Scientist: A tyrosine on one of the target's loops has several binder side chains gathered around it. The target is a TNase-like domain-containing protein from a Nitrospirota bacterium, possibly just one domain, and the binder is a 72-residue minibinder.

Target sequence: MTYAVILSAALVGLMSGCATASARVPVTPSTPPTFLGEVVGVHDGDSITVLARGIKEKIRLMGIDCPETDQPFGEAATLATTRLALHQTVTVTNMGRDRYHRLLGEIVLSDQRILNHELVREGACWWYHVYAPHNTTLQALETDARTLKRGLWADPAPTPPWEWRKQKK

Starting binder: SFKNALKMLLYQFGWAFADDNQELVEKFMKGELDEEGLRELVRMFLEYLKEKYPDDPEAQEAMKELEEYLNQ

The two are predicted to dock like this:
Amino acid sequence: MTYAVILSAALVGLMSGCATASARVPVTPSTPPTFLGEVVGVHDGDSITVLARGIKEKIRLMGIDCPETDQPFGEAATLATTRLALHQTVTVTNMGRDRYHRLLGEIVLSDQRILNHELVREGACWWYHVYAPHNTTLQALETDARTLKRGLWADPAPTPPWEWRKQKK
Amino acid sequence: SFKNALKMLLYQFGWAFADDNQELVEKFMKGELDEEGLRELVRMFLEYLKEKYPDDPEAQEAMKELEEYLNQ
Repeated sequence: MTYAVILSAALVGLMSGCATASARVPVTPSTPPTFLGEVVGVHDGDSITVLARGIKEKIRLMGIDCPETDQPFGEAATLATTRLALHQTVTVTNMGRDRYHRLLGEIVLSDQRILNHELVREGACWWYHVYAPHNTTLQALETDARTLKRGLWADPAPTPPWEWRKQKK
Repeated sequence: SFKNALKMLLYQFGWAFADDNQELVEKFMKGELDEEGLRELVRMFLEYLKEKYPDDPEAQEAMKELEEYLNQ
């Protein structure tokens, strides 16, 4: 019957955006070094989903570490990322992928601010000095947030997320 | 270079490992490890991968690369 050939074309055509842009296969370098997308989800302070060209990309914000969702200030970090980024068109700077296929990235907001920086500036998240030891901007932003007791720095002895994760193992 | 490959492997597999080994990983990321320190980092990370990802094909490739470095 001749209809089987016609159905394959429709399947390919409709899935073209999903199939060619699906995150299920490519690692770097098939992902562009920068791209535009809309933030369509926030999982926690340092984890978002960006929709770009029909692909939902899971992004881990590079150079920072936000309190875990079950940690003190975890909800505050999630709300900060939501307020700054959700439903915004952003530029993603692709820095690689982890084993869970998240893009490691820096997020540039429509007003040219960097989401990763703003979260540290307001004391929502930590500079993750282990992975970003040369990022003097994040270092300075955290120092300022500590001095001004912004966000999580209102606590005199906050637990870093990397210590929290070790305790909850 | 091997150091660049190791950096990418730590990004890919090493988040929990880095939580437990912050000083060593930070010194590596700064370029401050000597050869003895680099070999220690590689040895520890190799053992971590063997324990956590014994059957992951990408981790197995990483283990081969780390083993080759250690056998030099």

Colleague: That is the target's Tyr131, which meets the binder's first three helices. All structures and outcomes here are computed by a prediction model, with nothing measured experimentally.

Scientist: Take glutamine in place of the binder's Asp19 and serine in place of Gln22. Asp19, in helix 2, forms a salt bridge with target Arg165 and a hydrogen bond with Tyr128. Gln22, in helix 3, lies against target Val130 and hydrogen-bonds to Trp162.

Colleague: The mutant is predicted to be strongly deleterious, so the start remains the running best. The model cannot place it reliably. Losing aspartate's charge, glutamine's reach, or both may be responsible.

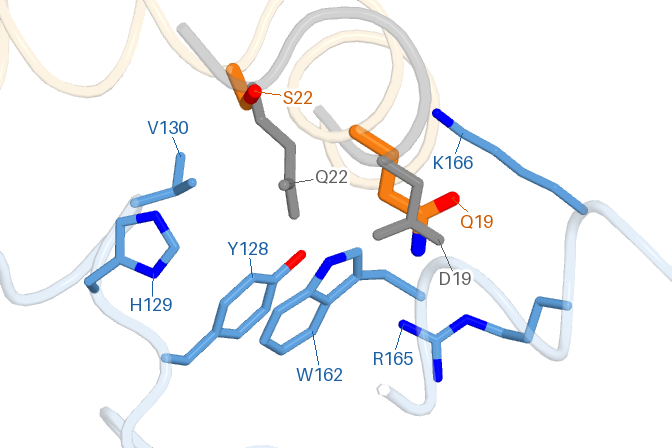
Glutamine in place of Asp19 and serine in place of Gln22 near target Tyr128, Trp162 and Arg165, with old side chains gray, new ones orange and target residues blue. Dashes in these pictures mark polar contacts in a single prediction; the text counts only contacts that most of the models share.

Scientist: What about methionine in place of Tyr11 and proline in place of Trp15? Tyr11, in helix 1, touches target Met62, Leu104 and Tyr131, while Trp15, in helix 2, covers Arg60, Tyr128 and Tyr131.

Colleague: The modelled interaction gets weaker. Met11 keeps the same partners, but Pro15 only grazes the target tyrosines. Its small ring probably leaves the tryptophan's space unfilled.

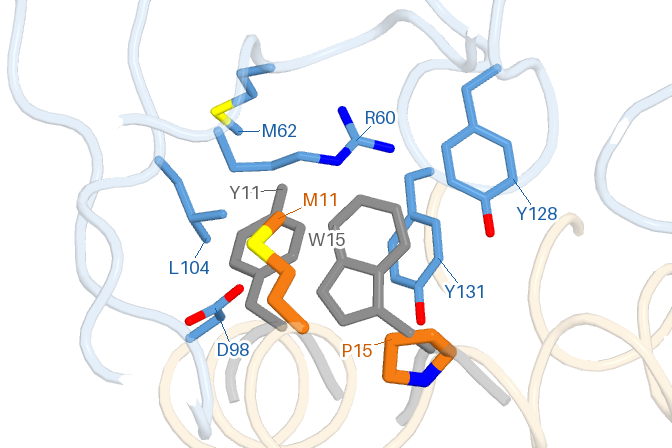
Methionine in place of Tyr11 and proline in place of Trp15, with target Arg60, Met62, Tyr128 and Tyr131.

Scientist: And phenylalanine in place of both Leu10 and Met29? Leu10 makes a backbone hydrogen bond to target Tyr131, and Met29, in helix 3, rests on Tyr131 and Pro133.

Colleague: Predicted affinity increases, and this becomes the running best. Phe10 keeps the bond and adds packing against Tyr131, while Phe29 retains methionine's partners. Aromatic rings plausibly suit the tyrosine and proline surfaces, though the credit belongs to the pair.

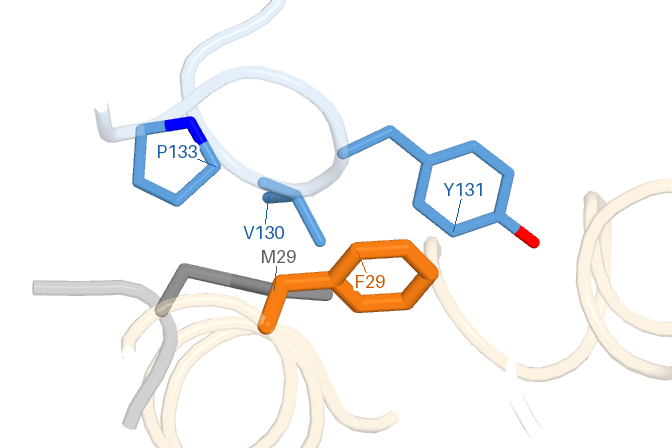
Phenylalanine in place of Met29, beside target Val130, Tyr131 and Pro133.

Scientist: Consider valine in place of Ala18, which sits against target Tyr131, and leucine in place of Ala62, in helix 5, which has no lasting target contact.

Colleague: That underperforms badly in silico. Val18 reaches target Val130 too, but the binder shifts, and Tyr131 loses Phe10's packing and its bond to binder Gly14. A branched side chain may crowd this spot, although Leu62 could contribute without touching the target.

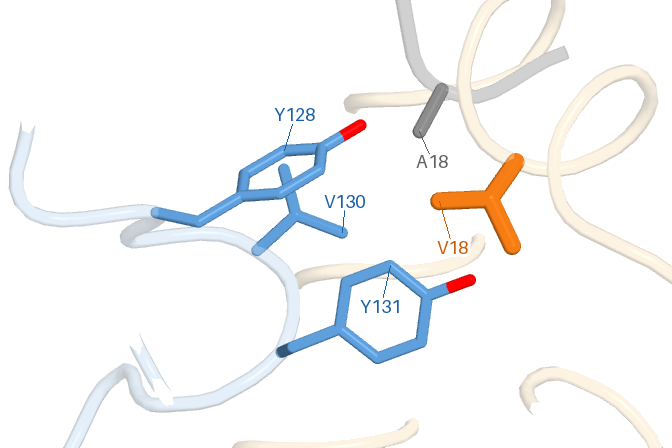
Valine in place of Ala18, with target Tyr128, Val130 and Tyr131.

Scientist: Suppose we have proline in place of Asp19 and isoleucine in place of Gln22. Both original residues touch target Trp162, and Asp19 pairs with Arg165.

Colleague: Predicted affinity decreases sharply, and no dependable binding position emerges. Neither new side chain can hydrogen-bond or carry charge. Both mutants at these positions suggest that this patch needs specific polar partners.

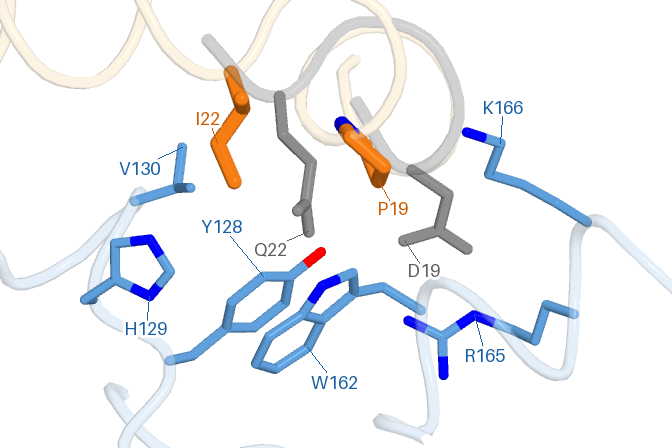
Proline in place of Asp19 and isoleucine in place of Gln22, near target Val130, Trp162 and Arg165.

Scientist: How about tyrosine in place of Leu9, glutamate in place of Tyr53 and glutamine in place of Ala62? Only Tyr53, on a binder loop, has a steady contact, against target Arg99.

Colleague: It is inferior by the score. Glu53 forms a salt bridge with Arg99, and the other two make no lasting contact. Meanwhile Phe10 loses its packing on target Tyr131, and Trp15 on Leu104. The new charge pair apparently cannot compensate.

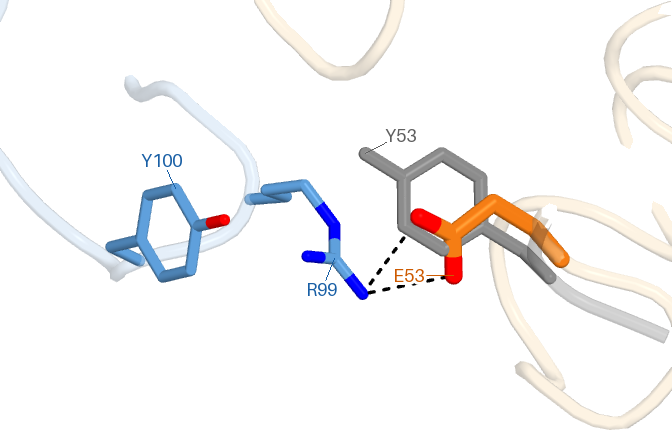
Glutamate in place of Tyr53, with target Arg99 and Tyr100.

Scientist: Then take histidine in place of Gln12, glutamine in place of Ala62 and tyrosine in place of Glu65. Gln12 shares a backbone hydrogen bond with target Arg99; the others lack steady contacts.

Colleague: This is predicted to be neutral, so the running best stands. His12 keeps that bond, adds one to target Arg97's backbone and touches Leu7 and Asp98. Gln62 also meets Leu7, while Tyr65 finds no partner. The preserved bond needs no particular side chain, which may explain the tolerance.

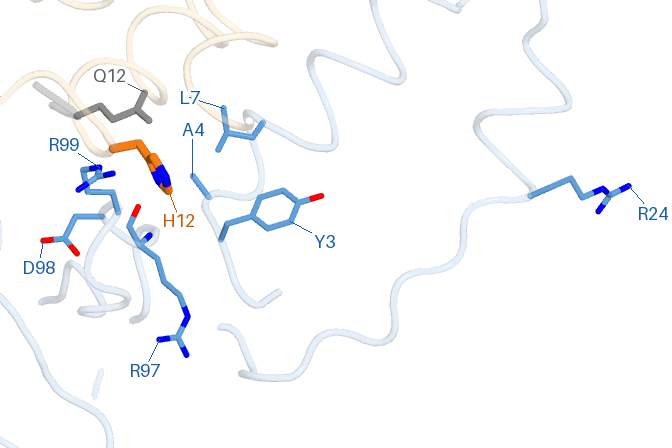
Histidine in place of Gln12, among target Leu7, Arg97, Asp98 and Arg99.

Scientist: What of leucine in place of Phe10, proline in place of Trp15 and aspartate in place of Ala16? Both aromatics lie against target Tyr131, Trp15 also touches Arg60, Leu104 and Tyr128, and Ala16 has no regular partner.

Colleague: The modelled interaction gets much weaker. Leu10 retains only its backbone bond, Pro15 scarcely reaches Tyr131, and Asp16 makes no steady contact. Binder Val25 also leaves Tyr131. Stripping so much cover from that ring is the likely cause.

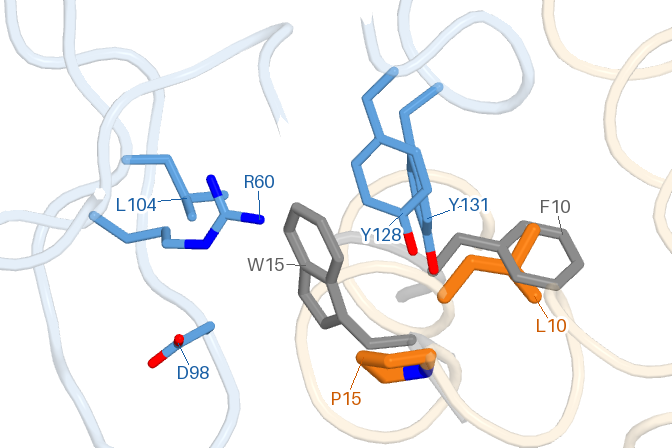
Proline in place of Trp15 and leucine in place of Phe10, with target Arg60, Leu104, Tyr128 and Tyr131.

Scientist: Now serine in place of Phe13, glutamine in place of Glu58 and valine in place of Ala62. Phe13 leans on target Arg99, Glu58 brushes His101, and Ala62 has no stable contact.

Colleague: The mutant underperforms in silico. Ser13 hardly reaches Arg99, neither Gln58 nor Val62 holds a contact, and the binder moves. Serine may be too short to support the arginine's long side chain.

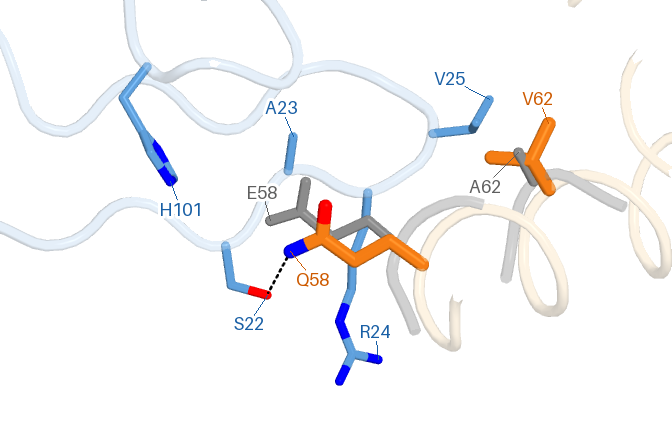
Glutamine in place of Glu58 and valine in place of Ala62, near target Arg24 and His101.

Scientist: And tryptophan in place of Phe13, with alanine in place of Lys30? Phe13 contacts target Arg99. Lys30, in helix 3, touches Pro133 and His134, with a backbone hydrogen bond to the latter.

Colleague: The pair is predicted to be beneficial and becomes the running best. Trp13 stays against Arg99, and Ala30 keeps Pro133 and the backbone bond but no longer packs against His134. A broader ring may suit arginine, or a smaller side chain may fit the loop; the contacts don't settle it.

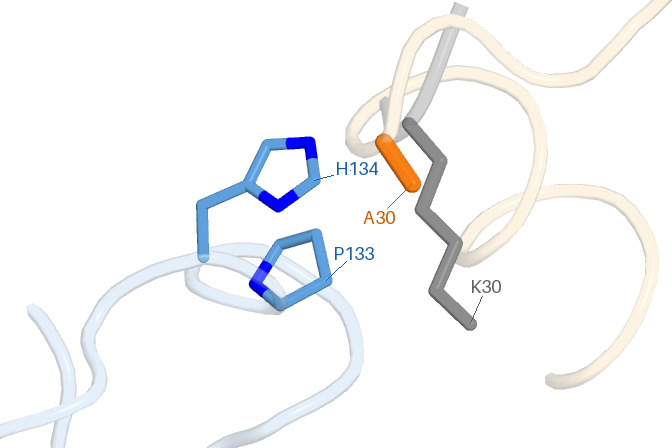
Alanine in place of Lys30, beside target Pro133 and His134.

Scientist: What happens with leucine in place of Phe10, whose ring meets target Tyr131, and lysine in place of Glu58, currently without a steady partner?

Colleague: It is far inferior by the score. Leu10 again keeps the backbone bond without the packing, and Lys58 just skims target His101. Binder Trp15 and Gln22 lose their hydrogen bonds to Tyr131 and Trp162, respectively. The ring at 10 probably matters, though the charge reversal could hurt too.

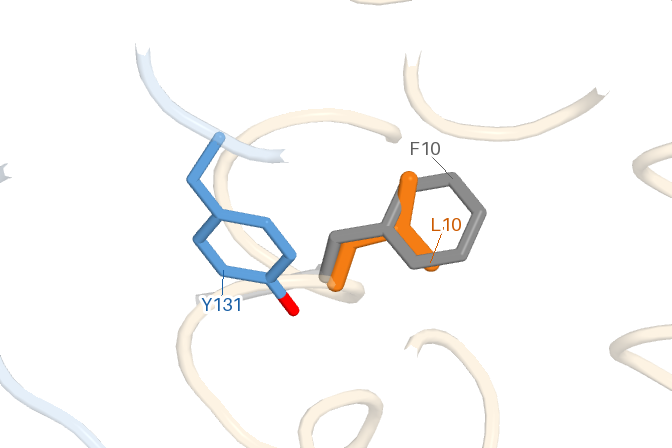
Leucine in place of Phe10, next to target Tyr131.

Scientist: Consider lysine in place of Asn4, glutamate in place of Trp13 and tyrosine in place of Trp15. Asn4 has no lasting contact, Trp13 rests on target Arg99, and Trp15 spans Arg60, Leu104, Tyr128 and Tyr131.

Colleague: This outperforms the running best in silico and replaces it. Glu13 forms a salt bridge with target Arg99, which binder Asp56 gives up, and hydrogen-bonds to target Tyr3. Tyr15 keeps both target tyrosines, reaches Asp65 and Arg165, and hydrogen-bonds to Arg60 and Ile64's backbone. Lys4 finds no partner. A hydroxyl-tipped ring seems to suit this partly polar pocket, but no substitution is isolated.

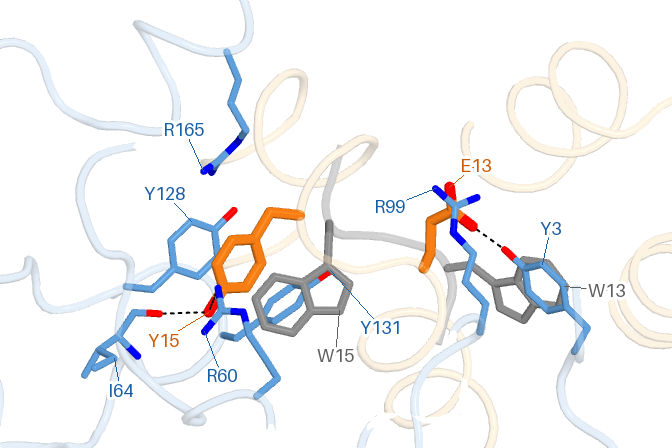
Tyrosine in place of Trp15 and glutamate in place of Trp13, with target Tyr3, Arg60, Ile64, Arg99 and Tyr131.

Scientist: How about leucine in place of Tyr15, which makes those pocket bonds, and isoleucine in place of Val25, which touches target Val130 and Tyr131 from helix 3?

Colleague: Predicted affinity decreases greatly, and the binder's placement becomes uncertain. Leucine offers neither ring nor hydroxyl, and isoleucine's extra bulk may add crowding.

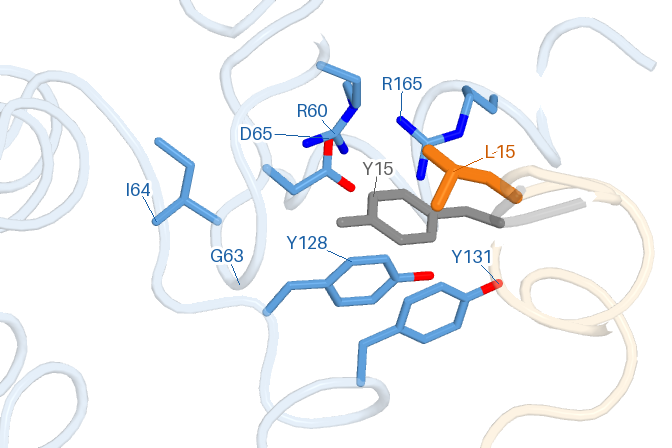
Leucine in place of Tyr15, with target Arg60, Ile64, Tyr128 and Tyr131.

Scientist: Take leucine in place of Val25, lysine in place of Ala30 and asparagine in place of Asp56. Val25 meets target Val130 and Tyr131, Ala30 meets Pro133 and His134, and Asp56 grazes Met1.

Colleague: The combination is predicted to be highly deleterious. Leu25 loses Tyr131, and Asn56 has no steady contact. Lys30 regains packing on His134, but binder Glu26 comes off Pro133. Larger side chains may keep helix 3 from seating closely on this loop.

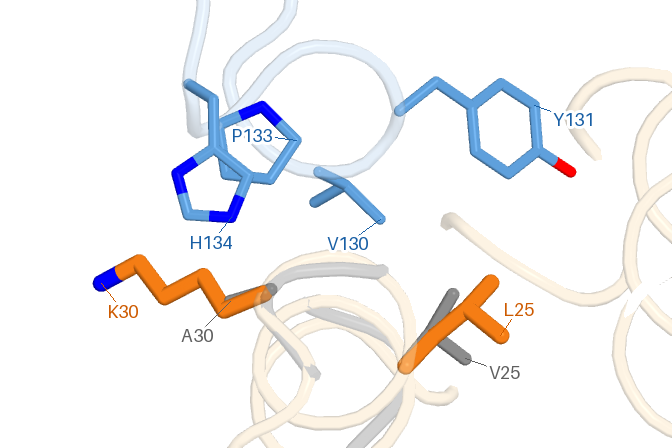
Lysine in place of Ala30 and leucine in place of Val25, along target Val130, Tyr131, Pro133 and His134.

Scientist: And tryptophan in place of Tyr15, with lysine in place of Ala30? Tyr15 bonds to target Arg60 and Ile64, and Ala30 lies against Pro133.

Colleague: The modelled interaction gets far weaker. Trp15 still touches Arg60, Tyr128 and Tyr131 but lacks tyrosine's hydrogen bonds. Lys30 contacts His134, and Glu26 again loses Pro133. Both changes restore starting residues, and either could account for the drop.

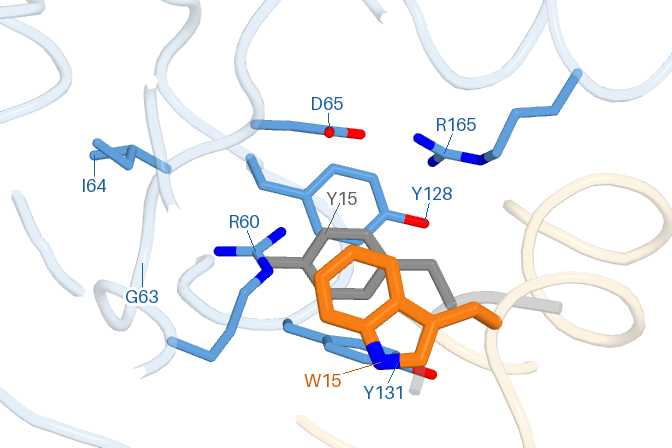
Tryptophan in place of Tyr15, with target Arg60, Ile64, Tyr128 and Tyr131.

Scientist: Which design is best overall?

Colleague: The one carrying Lys4, Phe10, Glu13, Tyr15, Phe29 and Ala30. It is far superior to the start by the score, with a confidently predicted interface.

Final binder: SFKKALKMLFYQEGYAFADDNQELVEKFFAGELDEEGLRELVRMFLEYLKEKYPDDPEAQEAMKELEEYLNQ

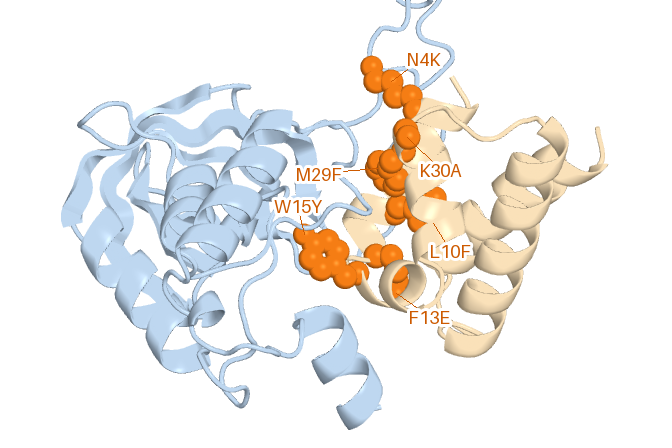
The whole final complex, with the target pale blue, the binder pale orange and side chains that differ from the start as orange spheres.

Scientist: So what does this target want from a binder?

Colleague: The predictions favor enclosing target Tyr131 with aromatics at binder positions 10, 11, 15 and 29, alongside compact Ala18 and Val25. At 15 they favor tyrosine, which also bonds to target Arg60 and Ile64. They favor Asp19 facing target Arg165, Gln22 against Trp162, Glu13 and Tyr53 at Arg99, and alanine at 30 beside Pro133.

Since the substitutions come in groups, each preference is an inference. The patterns to avoid are losing the ring at 10 or 15, enlarging 18, 25 or 30, and replacing Asp19 and Gln22 together. An added contact or salt bridge seems to offer little if the packing around Tyr131 loosens.